The target is the transcriptional repressor NrdR: MNCPYCAHTETRVVDKRESEDESTRRRRECTSCVKRFTTYERVESLDMTVVKRNGAKEPFMREKILMGMKRACEKRPITDAEIEEAVDSVERVLRRRKSTEVKSTDIGDLVLRKLKALDEVAYIRFASVYQSFESAKAFAKEVAALKI

The starting design is a 70-residue minibinder: GDEREEDDDDDEEERKEEMIEMYDKKIKKLEKIFKELFKYFKKDGSKKSKIVEEIADNFEDLLAFFMFFF

In silico complex, binder last:
């Protein structure tokens, strides 16, 4: 990395700290002029494309997941902060795959699993529309399995 | 440059009509299922009949979101 004072090409790290936004703060010292400066380093976010069931592609939008979870949690004792953390968890799982394409069904499955951990009513609400239960008997089995 | 795409308005309108028709069909199916669930759990005397009521309370909006946004 070039020194911002003398343009020397070599610097050394003398201190390293993690910040709240997942960036790395590094204190560097130029090996030539001995001046110090601070740099911040963070992972570049990859743009993801969602592939829908019909093959259509659209950009990944965190806001869609957030709105879907908020609707599923309506009138439930779940705070906005808990919903935001759940959305962050889903996004983190998707981004760890390092793929630029994500199936909408993979997103749906992750959301469904996260909702089940948050609130069983919200889980069943989402499942009823997402999984398209074939009969009242199949749906009743899911409701009977709830631990309420 | 002009980056407007004057593309497939007719195809998009046709797709929107198909989505609305599918939405109406799914709504009718879910209403029938919820009615059967209400009878099942109410007859059983289970407190889960109240949960079925809570599940049904918001299903139209959630289905609309799922089909038109998600």
């Amino acid at each position: 990395m070039n020194c911002p004072y003398c343009a020397h090409t070599e610097t050394r790290v003398v201190d390293k700290r993690e910040s709240e936004d997942e960036s790395t703060r590094r204190r560097r010292e130029c090996t030539s002029c001995v001046k110090r400066f601070t740099t911040y380093e963070r992972v570049e976010s990859l743009d993801m494309t969602v592939v829908k069931r019909n093959g259509a592609k659209e950009p990944f939008m965190r806001e869609k997941i957030l709105m879907g979870m908020k609707r599923a949690c309506e009138k439930r004792p779940i705070t906005d902060a808990e919903i935001e953390e759940a959305v962050d968890s889903v996004e983190r799982v998707l981004r760890r795959r390092k793929s630029t394409e994500v199936k909408s069904t993979d997103i749906g499955d992750l959301v469904l699993r996260k909702l089940k951990a948050l609130d069983e009513v919200a889980y069943i609400r989402f499942a009823s529309v997402y999984q398209s239960f074939e009969s009242a008997k199949a749906f009743a089995k899911e409701v009977a399995a709830l631990k309420i | 440059g002009d980056e407007r795409e004057e593309d497939d308005d007719d195809d998009e309108e046709e797709r929107k009509e198909e989505m609305i028709e599918m939405y109406d069909k799914k709504i009718k199916k879910l209403e029938k299922i919820f009615k059967e669930l209400f009878k099942y759990f109410k007859k059983d005397g289970s407190k889960k009949s109240k949960i079925v009521e809570e599940i049904a309370d918001n299903f139209e909006d959630l289905l609309a979101f799922f089909m038109f946004f998600f």

The site on NrdR is mostly helical. Binder helix 1 lies against target A136, F139 and A140, while helix 2 reaches target I124, R125 and V143. Helix 3 and the chain's end cover target M67, G68, I107 and V129, with charged target residues such as R71, E74 and R76 nearby. All structures and outcomes here are computed rather than measured, so real binding may differ.

## Round 1

Q: The starting design is the first parent. What follows from changing L to V at position 37?

A: The variant is predicted to bind better and becomes the parent. In helix 1, leucine rests against target F139 and A140; valine keeps both and adds A136. Binder V52 also gains contact with target V143. The shorter side chain may let the helices settle closer to this surface.

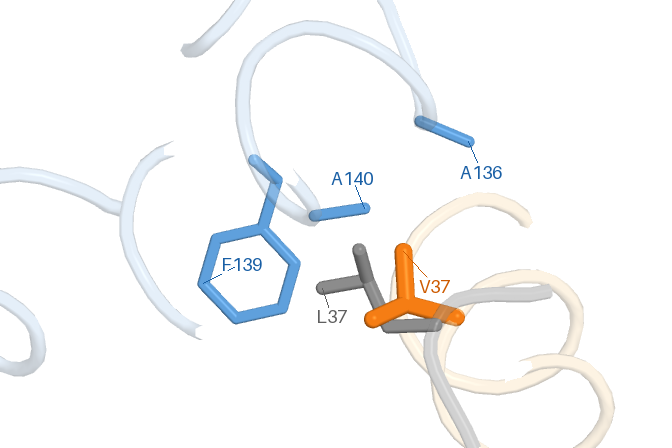
L to V at position 37, with the old side chain gray, the new one orange, and target A136, F139 and A140 blue. Each close-up shows one of several predicted models, with close polar atoms joined by dashes; the discussion ignores those that don't recur across predictions.

## Round 2

Q: How does F to W at position 65, in helix 3, fare?

A: It far outperforms the parent in silico and is carried forward. Phenylalanine touches target K64 and G68. Tryptophan also reaches target M67, R71 and F126 and hydrogen-bonds to the K64 backbone. Its larger ring and its NH donor, which phenylalanine lacks, probably both contribute.

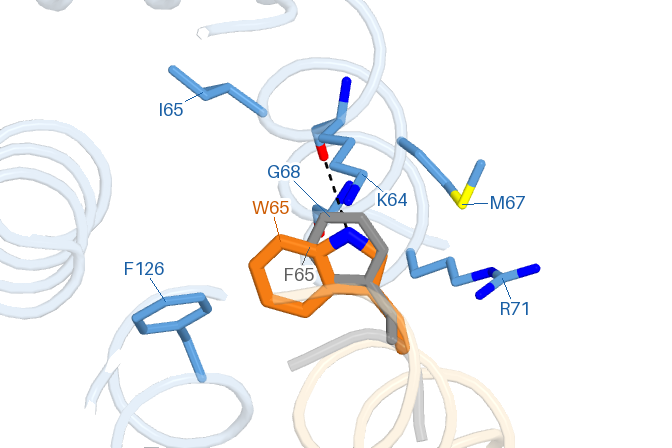
F to W at position 65, beside target K64, M67, G68, R71 and F126.

## Round 3

Q: What does K to V at position 48, in helix 2, do?

A: Predicted binding is much worse, so the parent stays. Lysine lies against target V143 and hydrogen-bonds to the backbone of target A144 and L146. Valine only grazes V143. The end of this target helix seems to suit a long side chain with a donor at its tip.

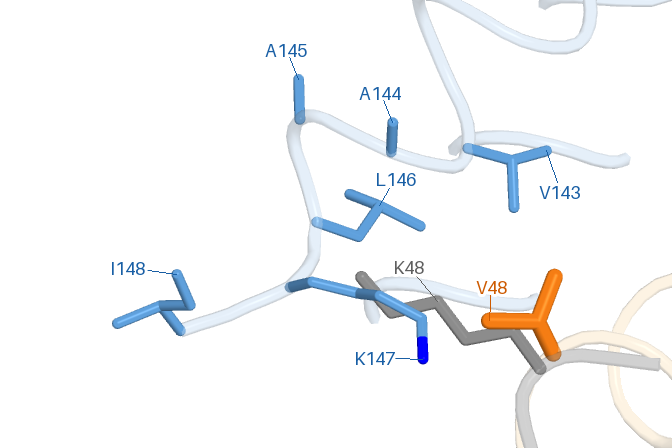
K to V at position 48, near target V143, A144 and L146.

## Round 4

Q: What is the effect of W to L at position 65?

A: The variant scores far below the parent and is dropped. Tryptophan spans target K64, M67, G68, R71 and F126, whereas with leucine the binder cannot be placed reliably. Losing the broad ring and its backbone hydrogen bond is a likely cause.

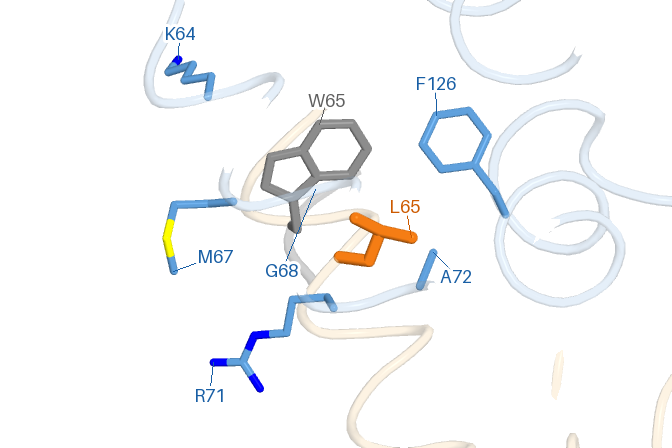
W to L at position 65, with target K64, M67, G68 and F126.

## Round 5

Q: How does V to F at position 37 compare with the parent?

A: It underperforms by a wide margin in silico, and valine stays. The ring keeps target F139 and A140 but trades A136 for V143. Binder F41 loses target A140 and V143, and binder F34 loses target S128, suggesting that bulk here displaces the neighbours.

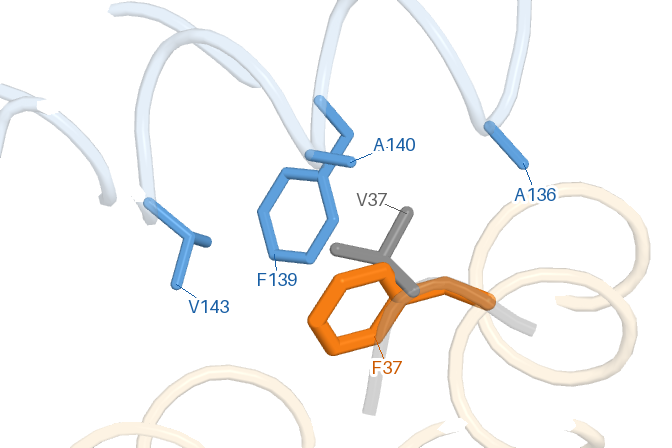
V to F at position 37, against target A136, F139, A140 and V143.

## Round 6

Q: What happens with K to M at position 26, I to R at 55, L to K at 62 and F to L at 70 together?

A: The set is predicted to be very harmful and is discarded. In the parent, binder I55 touches target I124, R125 and F139, while binder L62 sits among target R71, A72, R125, F126 and V129. The variant has no dependable modelled arrangement. Putting positive charges into hydrophobic packing beside arginines could explain this, but no substitution is isolated.

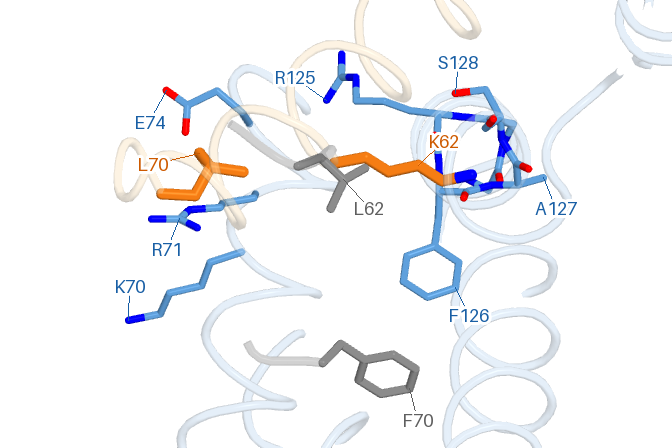
L to K at position 62 and F to L at 70, overlaid on the earlier design's pose, with target R71, E74, R125 and F126.

## Round 7

Q: What happens with K to R at position 25, F to Y at 66, F to N at 69 and F to L at 70 together?

A: This variant scores above the parent and replaces it. Binder Y66 keeps the ring's contacts with target R53, V129 and Y130 and adds hydrogen bonding to R53. The backbone hydrogen bond at binder position 69 moves from target K64 to K52. Binder L70 still touches target S104 and I107, loses G108, and bonds through its backbone to K52 and S104. Position 25 has no steady contact before or after. The new polar links may help, though the credit belongs to the set.

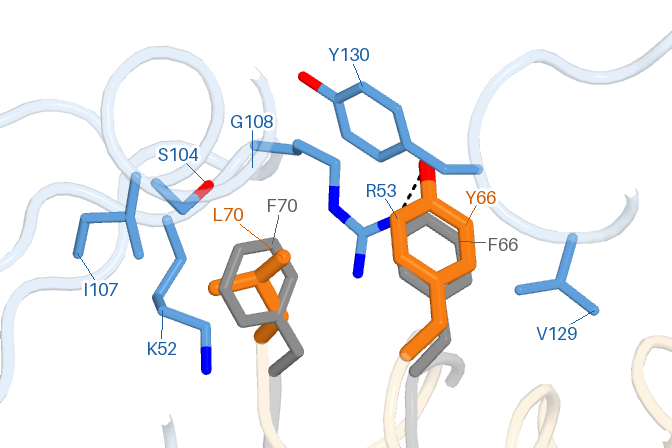
F to L at position 70 and F to Y at 66, among target K52, R53, S104, I107, V129 and Y130.

## Round 8

Q: What comes of Y to I at position 40, in helix 1?

A: The substitution is predicted to be harmless but brings no clear gain, so the parent stays. Tyrosine has no consistent target partner, and isoleucine merely brushes target A140. The position appears peripheral.

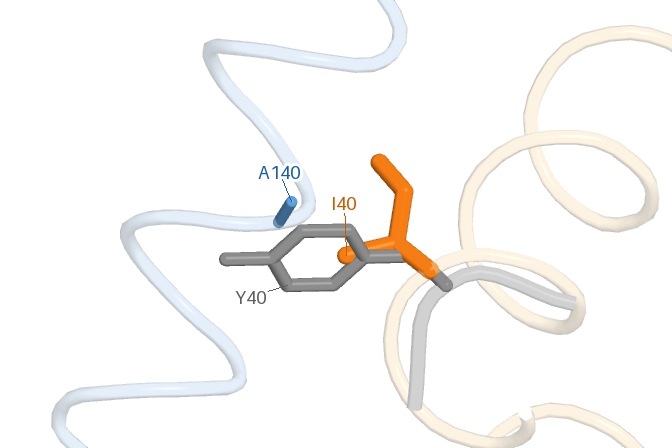
Y to I at position 40, near target A140.

## Round 9

Q: How does N to D at position 58, in the loop before helix 3, fare?

A: It scores about level with the parent and is not kept. Asparagine hydrogen-bonds to target E74, whereas aspartate puts a like charge beside it. New contacts elsewhere, including binder L30 with target V129, may offset the expected repulsion.

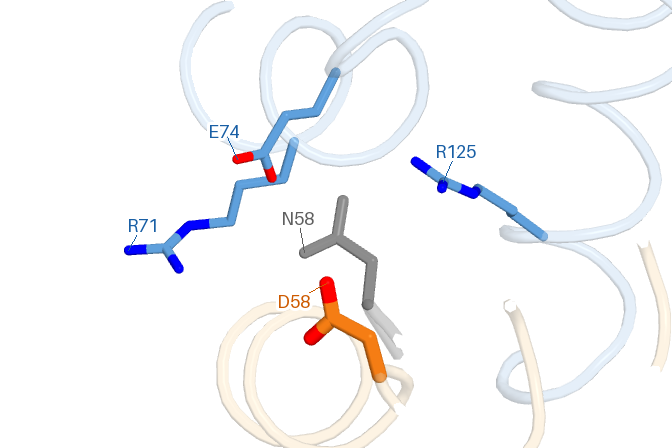
N to D at position 58, with target R71, E74 and R125.

## Round 10

Q: What does F to I at position 34, in helix 1, do?

A: The variant is predicted to bind much worse and is set aside. Phenylalanine bridges target S128 and F139, but isoleucine reaches only F139. Contacts appear elsewhere, yet they apparently cannot replace the ring's reach and flat face.

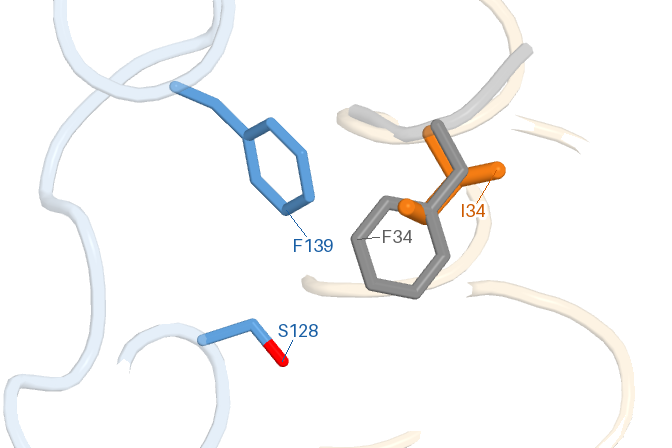
F to I at position 34, with target S128 and F139.

## Round 11

Q: What follows from L to Y at position 63, in helix 3?

A: In silico it greatly underperforms, so leucine remains. Both side chains lie against target V129, and binder N69 gains contact with target K64. The contacts do not explain the drop.

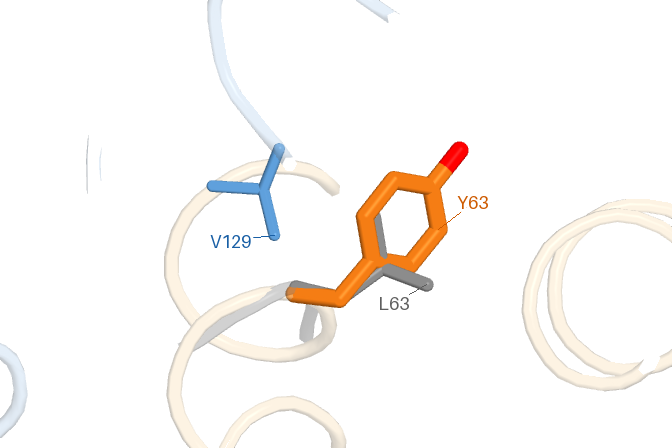
L to Y at position 63, beside target V129.

## Round 12

Q: How do F to A at position 41, K to E at 48, Y to M at 66 and L to Y at 70 fare together?

A: They score far below the parent, which stays. No reliable complex emerges. Alanine removes the ring covering target A140, V143 and A144, and glutamate cannot donate lysine's hydrogen bonds to the target backbone. Methionine removes the ring beside target R53, while tyrosine adds bulk near target I107. Any of these could contribute.

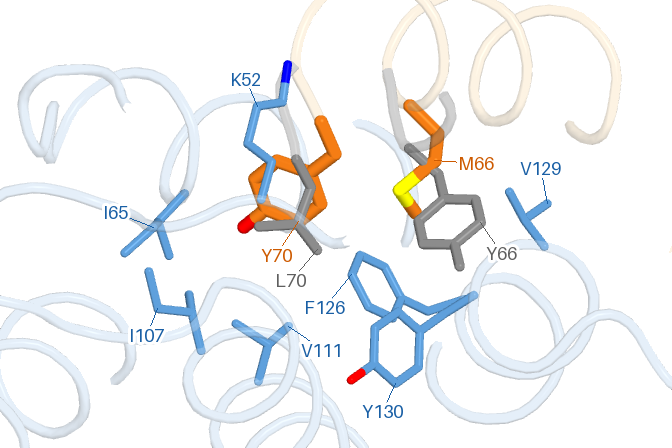
L to Y at position 70 and Y to M at 66, with target K52, I107, F126, V129 and Y130.

## Round 13

Q: What is the effect of K to F at position 26, in helix 1?

A: It is predicted to bind worse and is not adopted. Lysine hardly reaches target S132, while phenylalanine rests on both V129 and S132. However, binder Y66 and N69 lose their backbone hydrogen bonds to target R53 and K52, respectively. That cost may outweigh the added packing.

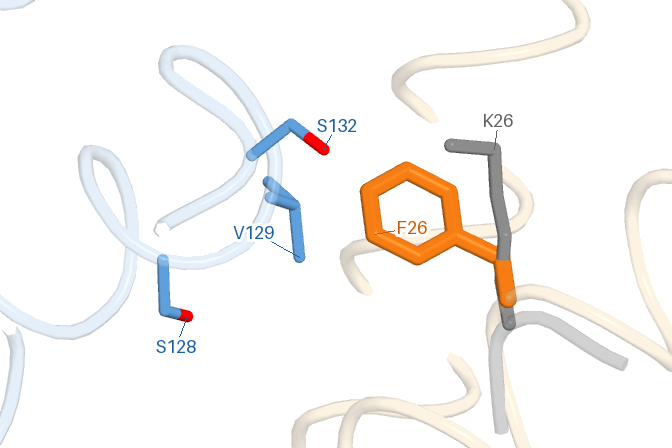
K to F at position 26, near target S128, V129 and S132.

## Round 14

Q: What comes of combining V to L at position 37, N to H at 58, D to Y at 61 and N to K at 69?

A: The combination is predicted to be very harmful, and the parent is retained. The variant's placement is too uncertain to read contacts from. It reverses round 1 and replaces residues that hydrogen-bond to target E74 and K52, but the separate effects cannot be told apart.

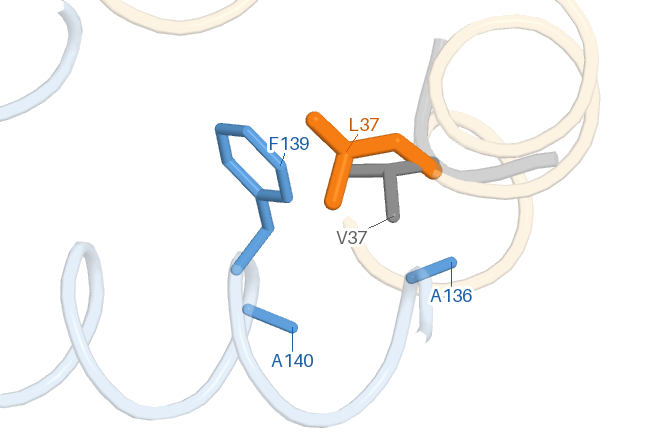
V to L at position 37, with target A136, F139 and A140.

## Round 15

Q: How does L to W at position 62, in helix 3, compare with the parent?

A: It scores far below and is dropped. Leucine nestles among target A72, R125, F126 and V129; with tryptophan, no trustworthy binding arrangement is found. The pocket is probably too tight for the double ring.

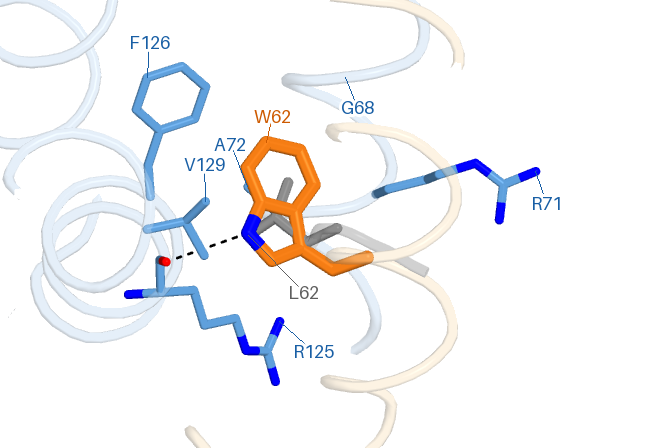
L to W at position 62, among target A72, R125, F126 and V129.

## Round 16

Q: What does D to N at position 61, in helix 3, do?

A: Predicted binding is essentially unchanged, and the parent stays. Aspartate only skims target R71, whereas asparagine lies against it and hydrogen-bonds to it. The new bonding may simply balance the loss of a charge that attracts arginine.

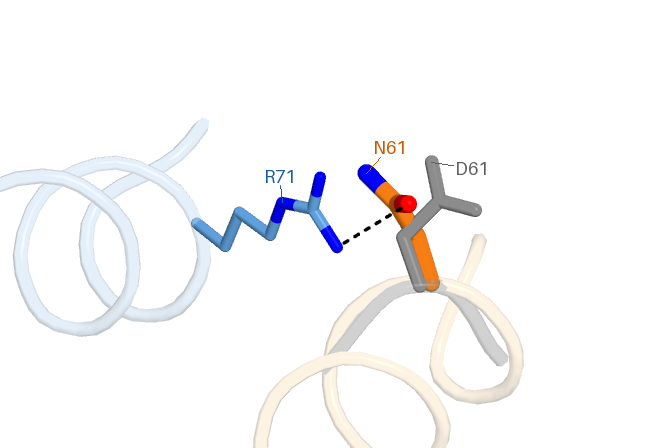
D to N at position 61, beside target R71.

## Round 17

Q: What follows from M to E at position 67, in binder helix 3?

A: The variant roughly matches the parent in silico and is not carried forward. Methionine scarcely meets target R53, while glutamate forms a salt bridge with it. Binder K26 now sits near the like charge of target R53, and binder N58 loses its bond to target E74, which may cancel the benefit.

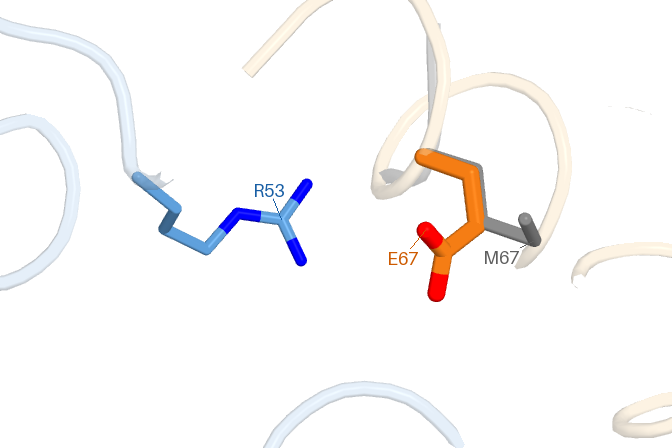
M to E at position 67, beside target R53.

## Round 18

Q: How does K to R at position 29, in helix 1, fare?

A: It is predicted to be neutral, so the parent stands. Both side chains graze target F133 and E134, and arginine also brushes S135. Keeping the same charge at so loose a contact probably changes little.

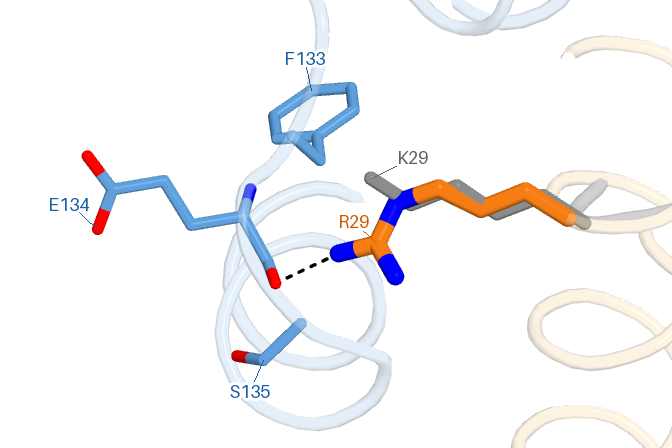
K to R at position 29, near target F133, E134 and S135.

## What NrdR wants from a binder

The best design comes from round 7, includes the substitutions of rounds 1 and 2, and is predicted to bind far better than the start: GDEREEDDDDDEEERKEEMIEMYDRKIKKLEKIFKEVFKYFKKDGSKKSKIVEEIADNFEDLLAWYMFNL

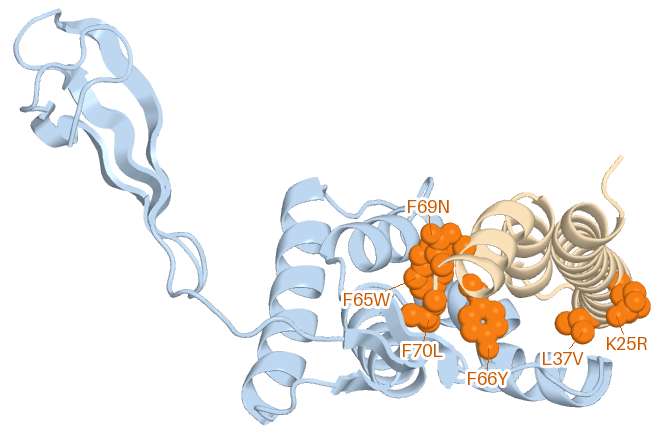
The whole final complex, with the target pale blue, the binder pale orange and the side chains that differ from the start as orange spheres.

In binder helix 3, the predictions favor tryptophan at 65, covering target M67, G68 and F126 while bonding to the K64 backbone, and leucines at 62 and 63 against target V129. Binder Y66, N69 and L70, favored as a set with R25, combine packing with hydrogen bonds to target K52, R53 and S104.

Along the target helix bearing F139 and V143, the predictions favor an aromatic ring at binder position 34, a compact valine at 37 that leaves room for F41, and a long donor such as lysine at 48. Binder I33, I51 and I55 add hydrophobic contact, and binder E54 pairs with target R76, though none is tested alone.

The changes to avoid, by these predictions, are larger side chains at binder positions 37, 62 and 63, smaller ones at 34, 48 and 65, and phenylalanine at 26. Positions 29, 40, 58, 61 and 67 tolerate the single substitutions tried, but even a new hydrogen bond or salt bridge there brings no clear gain in predicted binding.